# Sequence substitutions in a minibinder against a blue copper domain protein

The target was a blue (type 1) copper domain-containing protein from unclassified Gemmatimonadota.

Target sequence: MPVTVIDSMHVIVAMRDFAFHPDSIAVPPGGTVTWVNCEDVGVEPHTTTSDTTGIWDSSDLSPGARFSHRFPAVGVFPYHCTPHRSIGMVGKVVVR

Starting binder sequence: DDDAEIEEILRQSRAGDNRLHRKFLRIALRRIRAKIDAGASEAEIRALFNDFVETFRRIVRFNGLSDEELEEFVDALEEFLAENQ

Backbone model:
Amino acid sequence: MPVTVIDSMHVIVAMRDFAFHPDSIAVPPGGTVTWVNCEDVGVEPHTTTSDTTGIWDSSDLSPGARFSHRFPAVGVFPYHCTPHRSIGMVGKVVVR
Amino acid sequence: DDDAEIEEILRQSRAGDNRLHRKFLRIALRRIRAKIDAGASEAEIRALFNDFVETFRRIVRFNGLSDEELEEFVDALEEFLAENQ
């Protein structure tokens, strides 16, 4: 799946090969990020979950599923896939 | 970063015709190699090894693969570590 920017306020992140593509992105304040699970059938679900508890958590996303989060405030928001964090499935959103 | 070594391990392991097994094994070998190249301790490398094995155990269960797939995965990782430490 291609990485797509819909406009300056909306960025797409693909989850594939147990990784986020891209694994570091930037949006302006008020921007939205959409994660899409682009894995083949048979791969267990992924999540996109903020490292800081309570900012966002997609829960399980099966292949083809998606999740969006709007970032109203500037900051750096590291995040992970919960079941695959220990094997390096991590990323960050920079809001600036 | 020697992809030739990783591809030889994949060839020898004969991860069967299971595309997911081969893909995940390649991912594991590359990430463990990167950890080694970054100077991680033996304990840190072993922890990552164990995390990949546990993740593959779930993949095996989720996909109805045999315990032989898991054994082959572990054997390939052990072979890699023996040759790189």
């Amino acid at each position: 799946m291609p990485v797509t920017v819909i406009d300056s306020m909306h960025v797409i992140v693909a989850m594939r090969d147990f990784a986020f593509h891209p694994d570091s992105i930037a949006v302006p304040p008020g921007g939205t990020v959409t994660w899409v699970n682009c894995e083949d059938v048979g791969v267990e679900p992924h999540t996109t979950t903020s490292d800081t508890t309570g900012i966002w958590d997609s829960s399980d996303l099966s292949p083809g599923a998606r999740f969006s989060h709007r970032f109203p405030a500037v900051g750096v928001f590291p995040y992970h896939c919960t079941p695959h964090r220990s094997i390096g499935m991590v990323g960050k959103v920079v809001v600036r | 970063d020697d992809d030739a070594e990783i591809e030889e391990i994949l060839r020898q392991s004969r991860a069967g015709d299971n595309r997911l097994h081969r893909k995940f094994l390649r991912i594991a070998l590359r990430r463990i190699r990167a950890k080694i190249d970054a100077g991680a301790s033996e304990a840190e490398i072993r922890a990552l090894f164990n995390d990949f094995v546990e993740t593959f155990r779930r993949i095996v269960r989720f996909n109805g693969l045999s315990d032989e797939e898991l054994e082959e995965f572990v054997d390939a990782l052990e072979e890699f570590l023996a040759e790189n430490q």

All structures and outcomes were computed, not measured, with each change judged from a predicted model of the complex.

(1) The first candidate carried I27R, in the binder's second helix, where Ile27 had rested against target Asp17. It was a far poorer predicted binder and was discarded. Arginine reached the Asp17 backbone and Phe18, but binder Arg31 lost its hydrogen bonds to the backbone of both. The long newcomer may have displaced a more useful neighbor.

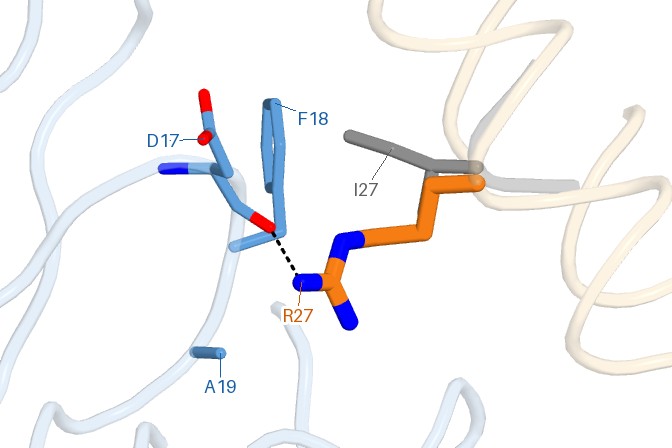
I27R beside target Asp17, Phe18 and Ala19, with the old side chain gray, the new one orange and target residues blue. In every panel, a dashed line is a polar contact in that particular model; some don't hold up in repeat predictions, and the text doesn't count them.

(2) F62R replaced a third-helix ring that lay against target Gly42 and Glu44. The calculation favored this candidate, which became the parent sequence. Arg62 kept only the Glu44 contact. No salt bridge was modelled, but a positive charge plausibly suited this acidic loop better than an aromatic ring.

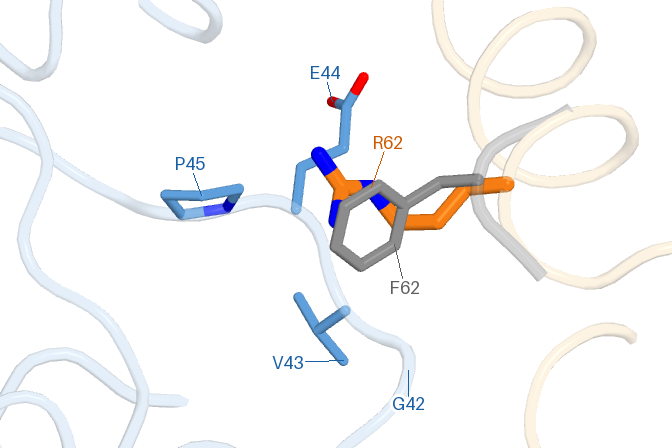
F62R with target Gly42, Val43, Glu44 and Pro45.

(3) F24V shrank a second-helix residue that had touched target Phe18 and Ile87. Predicted binding was essentially unchanged, and the parent was retained. Valine reached only Phe18, while binder Leu20 met target Gly42, Ile27 met Phe18 and Lys23 paired with Glu39. These gains may have offset the missing ring.

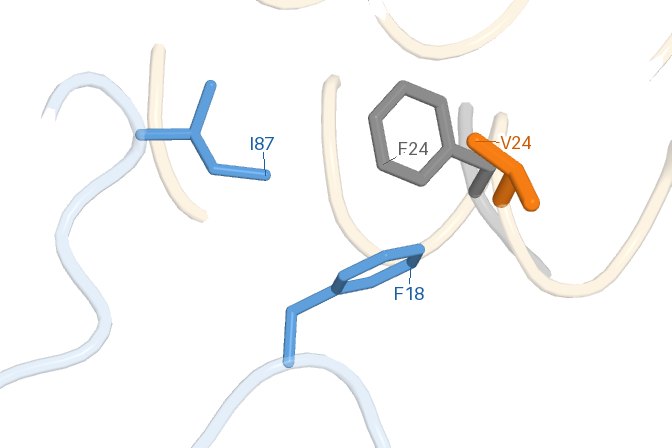
F24V with target Phe18 and Ile87.

(4) R31K+T55V altered both contacting helices. Arg31, in the second, had hydrogen-bonded to the backbone of target Asp17, Phe18 and Ile87; Thr55, in the third, had grazed Glu44, His84 and Ile87. The pair was predicted to diminish binding and was dropped. Val55 settled against His84 and Ile87, but Lys31 only brushed Ile87 and Gly88. Lysine cannot reproduce arginine's broad array of hydrogen-bond donors, a plausible cause, although neither substitution was isolated.

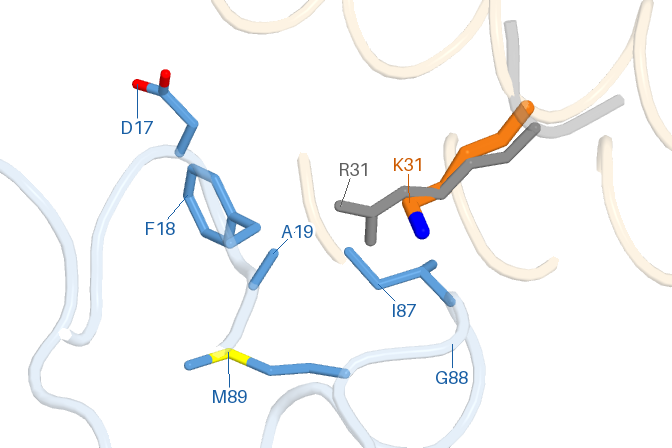
R31K with target Asp17, Phe18, Ala19, Ile87, Gly88 and Met89.

(5) I59W enlarged a third-helix residue that had made only glancing contact with target Phe18 and Glu44. The calculation was indifferent, so the parent stood. Tryptophan covered both residues and Val43, and binder Arg62 gained a salt bridge to Glu44. However, Arg58 lost its own bridge to that glutamate and Asn63 its hydrogen bond to target Gly42, suggesting an even exchange.

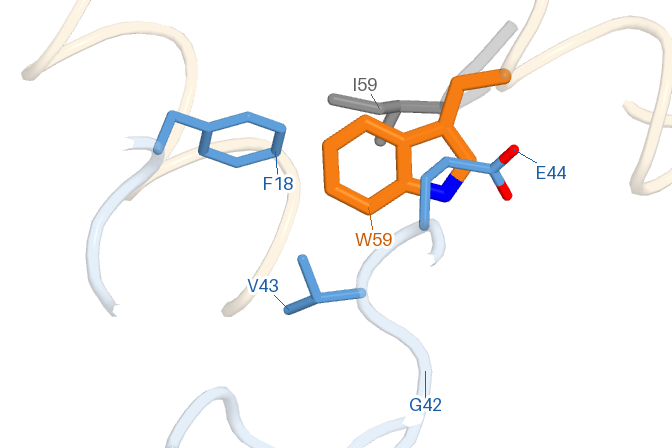
I59W with target Phe18, Gly42, Val43 and Glu44.

(6) R19G+F24V combined two second-helix substitutions. Arg19 had no persistent target contact in the parent, whereas Phe24 touched target Phe18 and Ile87. Predicted binding stayed level, and the pair was not adopted. Gly19 made no stable contact, Val24 kept Phe18, and binder Ile27 and Thr55 also reached that ring. The match with F24V alone implied that Arg19 contributed little.

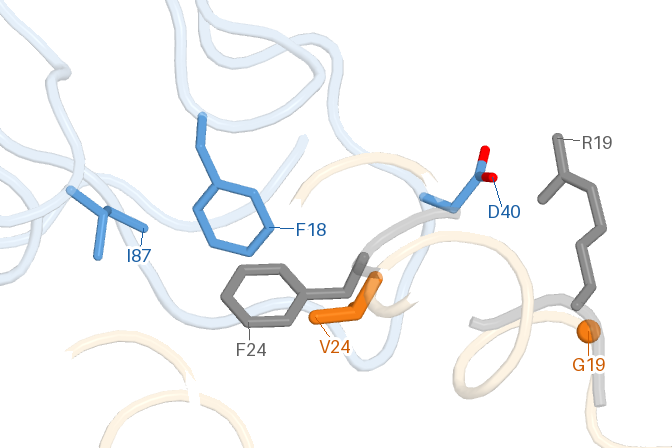
R19G+F24V with target Phe18, Asp40 and Ile87.

(7) R31Y+D51L replaced the arginine bonded to the backbone of target Asp17, Phe18 and Ile87, together with a third-helix aspartate resting on target Ser86. This candidate was strongly disfavored by the calculation and was rejected. No reliable binding arrangement emerged, so new contacts could not be assigned, nor the effect divided between the substitutions.

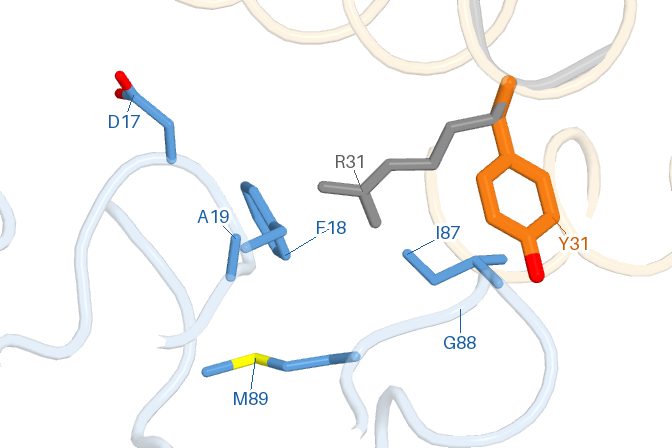
R31Y, overlaid on the parent's pose, with target Asp17, Phe18, Ala19, Ile87, Gly88 and Met89.

(8) D51L alone changed the residue facing target Ser86. It was predicted to diminish binding sharply and was not kept. Leucine still touched Ser86, so the contacts offered no explanation, though a bulky hydrophobic group may have fitted badly against this small polar residue. This substitution could have accounted for much of the preceding loss.

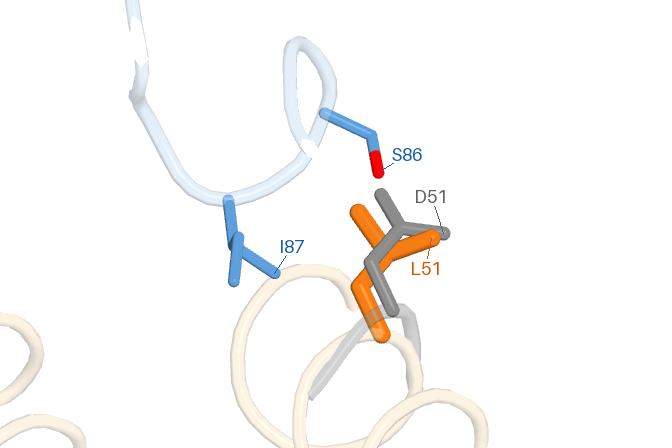
D51L with target Ser86 and Ile87.

(9) R19E reversed the charge of a second-helix residue that had paired with target Asp40 in the starting design but lacked a lasting partner in the parent. Predicted binding hardly moved, and the parent remained. Glutamate also found no partner, probably lying too far from the acidic target surface for repulsion to matter.

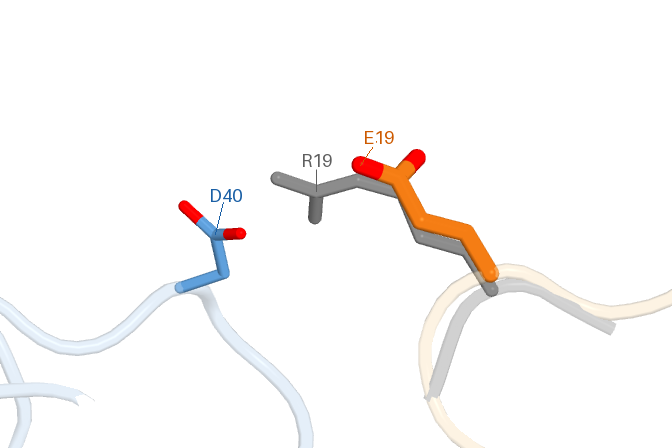
R19E with target Asp40.

(10) R19T put a short, neutral side chain in place of the same unengaged arginine. The candidate was a comparable predicted binder and was set aside. Threonine made no consistent target contact. With glycine and glutamate also tolerated, this position appeared to be peripheral.

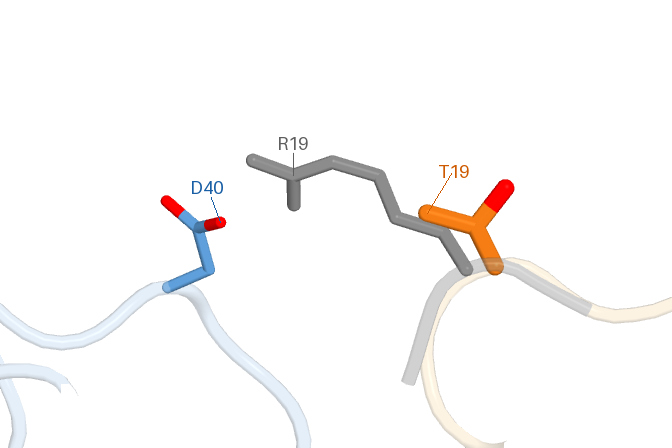
R19T with target Asp40.

(11) F52M exchanged a third-helix ring, seated against target Ile87, for a flexible hydrophobic chain. The calculation disfavored it, and Phe52 was retained. Methionine preserved the contact, leaving the loss without an obvious cause; a rigid, flat ring may simply have offered the isoleucine a better surface.

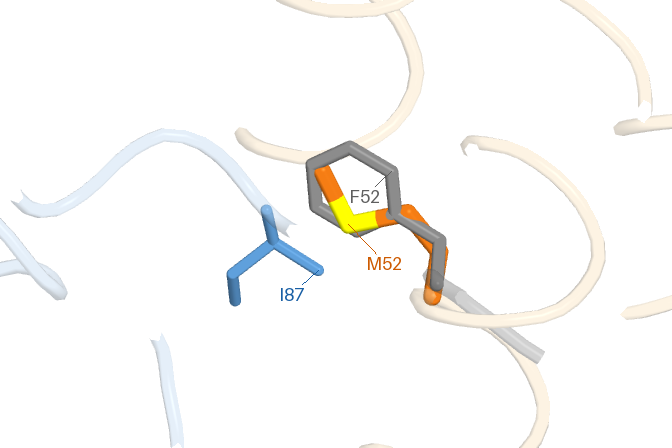
F52M with target Ile87.

(12) I27V removed one carbon from the second-helix residue lying against target Asp17. Predicted binding was much the same, and the parent continued. Valine maintained the contact, suggesting that the extra carbon was dispensable.

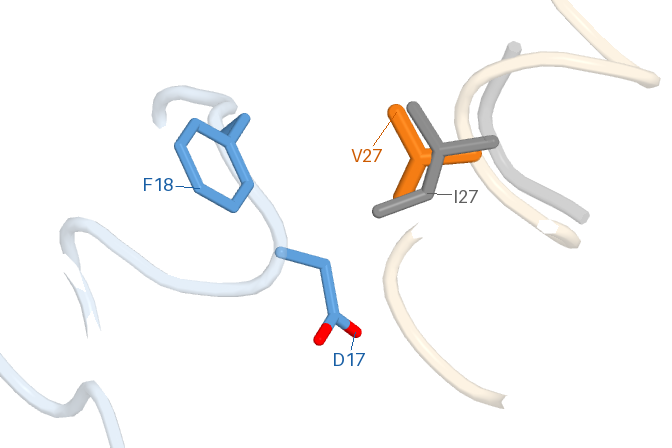
I27V with target Asp17 and Phe18.

(13) I27T introduced a hydroxyl group at the same site beside target Asp17. This too was neutral in the calculation and was not carried forward. Threonine only skimmed Asp17. Close hydrophobic contact therefore seemed less important here than a compact shape that left room for binder Arg31.

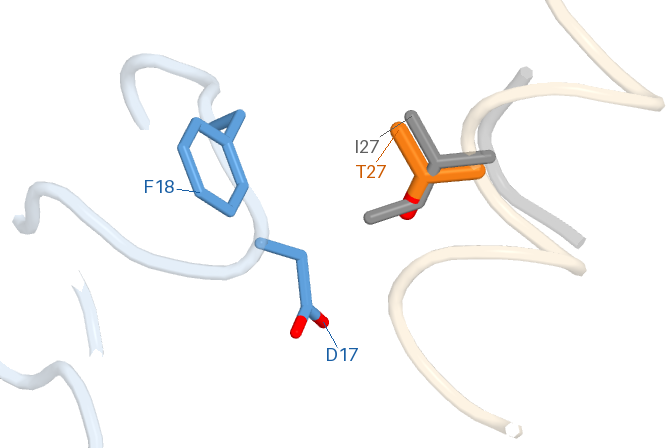
I27T with target Asp17 and Phe18.

(14) D51Y placed an aromatic residue where the third-helix aspartate met target Ser86. The candidate was a much poorer predicted binder and was discarded. The Ser86 contact persisted and again did not explain the result, but the similar penalties for tyrosine and leucine pointed to a limit on size.

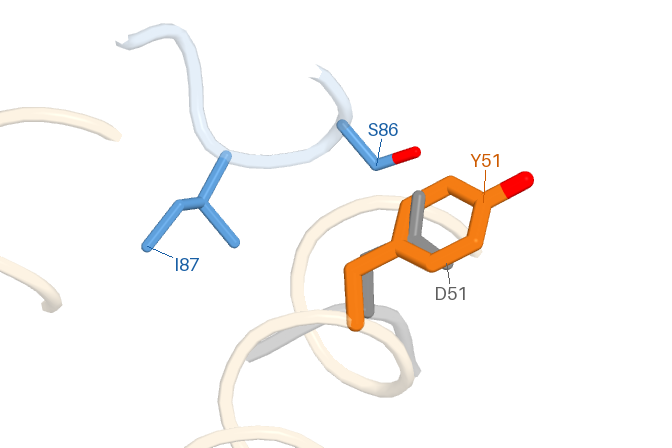
D51Y with target Ser86 and Ile87.

(15) K23Y+L48T replaced a second-helix lysine that formed salt bridges with target Asp17 and Asp40, and a third-helix leucine that touched target Ile87. The combination was predicted to diminish binding and was dropped. Tyr23 hydrogen-bonded to Asp17 and Glu39 and lay against Phe18 and Val41, while Thr48 lost its hold on the target. Binder Arg58 also lost its bridge to Glu44, and Asn63 its bond to Gly42. The new contacts apparently did not repay the lost charge pairs and packing, though the two substitutions could not be separated.

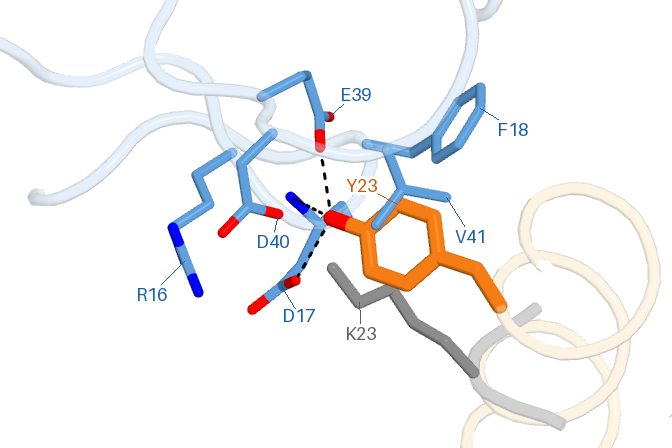
K23Y with target Arg16, Asp17, Phe18, Glu39, Asp40 and Val41.

(16) T55W greatly enlarged the third-helix residue that had lightly touched target Glu44, His84 and Ile87. It was heavily disfavored by the calculation, and Thr55 stayed. Tryptophan lay against Phe18 and Ile87, and binder Phe24 lost contact with Ile87. Because F24V had shed that contact harmlessly, crowding at the center of the interface was the likelier cause.

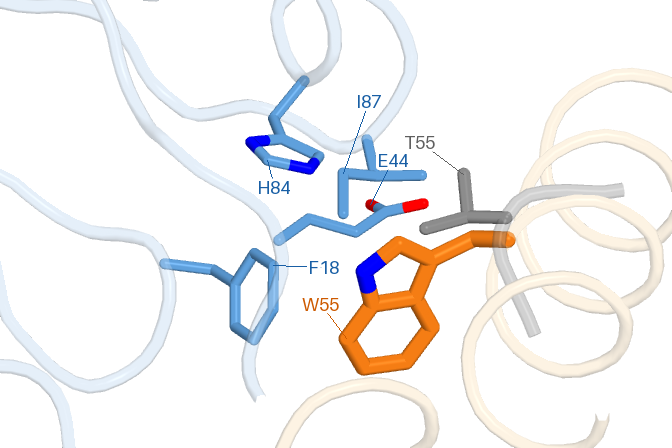
T55W with target Phe18, Glu44, His84 and Ile87.

(17) R31Y alone replaced the second-helix arginine that bonded to the backbone of target Asp17, Phe18 and Ile87. It gave a poorer predicted binder and was not adopted. Tyrosine rested on Ile87 and Gly88 but, like lysine, made none of those hydrogen bonds. Their loss was the probable reason, since arginine can engage several backbone carbonyls at once.

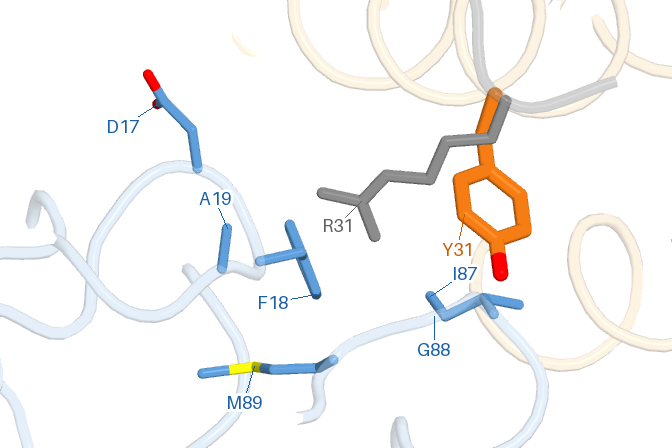
R31Y with target Asp17, Phe18, Ala19, Ile87, Gly88 and Met89.

(18) I27N+F52H made two hydrophobic residues polar: Ile27, against target Asp17, and Phe52, against target Ile87. The calculation disfavored the pair, leaving the parent in place. Asn27 bonded to the Asp17 backbone while binder Arg31 lost its bond there, echoing I27R. His52 still touched Ile87, and binder Arg58 lost its bridge to Glu44. Competition with Arg31, a more polar partner for Ile87, or both could have been responsible.

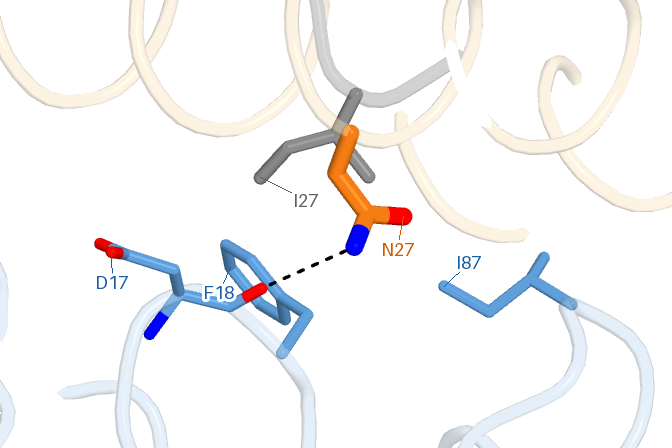
I27N with target Asp17, Phe18 and Ile87.

(19) F24I+D51A reduced both the second-helix ring touching target Phe18 and Ile87 and the third-helix aspartate touching target Ser86. The pair was predicted to boost binding and became the parent sequence. Ile24 kept Phe18 and Ala51 kept Ser86, while binder Ile27 and Thr55 gained contact with Phe18 and Lys23 formed a salt bridge to Glu39. Smaller side chains may have let the helices sit closer. Similar contacts had appeared with F24V without a predicted gain, however, and neither substitution was tested alone, so the credit belonged to the pair.

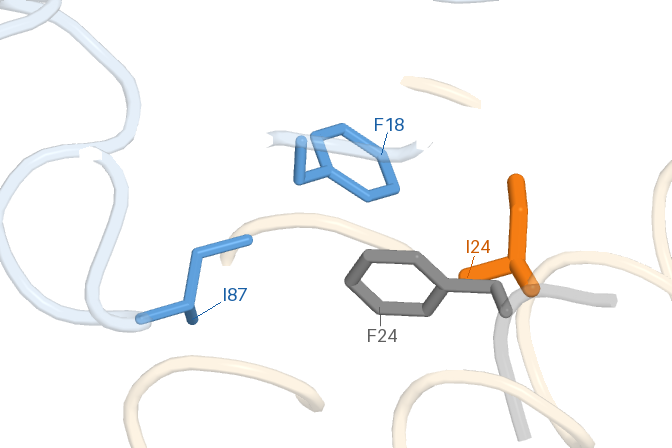
F24I with target Phe18 and Ile87.

The best design carried F24I+D51A+F62R. It was a better predicted binder than the starting sequence, and its interface was modelled with confidence.

Final binder sequence: DDDAEIEEILRQSRAGDNRLHRKILRIALRRIRAKIDAGASEAEIRALFNAFVETFRRIVRRNGLSDEELEEFVDALEEFLAENQ

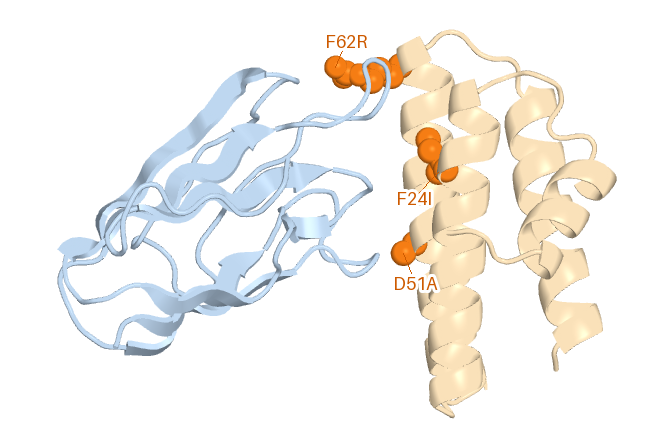
The final complex, with the target pale blue, the binder pale orange and side chains differing from the start shown as orange spheres.

Overall, the predictions favored a binder that covered target Phe18 and Ile87 with hydrophobic side chains and met the surrounding loops with positive charges and hydrogen-bond donors. Binder Ile24, Ile27 and Thr55 lay against Phe18, and Leu48 and Phe52 against Ile87, with phenylalanine preferred at 52. Arginine was favored at binder position 31, where it bonded to the target backbone, and at 62, beside target Glu44 and Pro45. The best design also retained Lys23 against target Asp17, Glu39 and Asp40, Arg58 against Glu44 and the Pro83 backbone, and Asn63 against Gly42, although their individual contributions were not isolated.

Binder position 19 tolerated every residue tried, 24 accepted smaller branched side chains, and 59 accepted tryptophan without predicted benefit. The calculations argued for small residues at 51 and 55 and a compact one at 27. They argued against leucine or tyrosine at 51, tryptophan at 55, and any change that cost Arg31 its backbone hydrogen bonds, even when the replacement made new contacts of its own.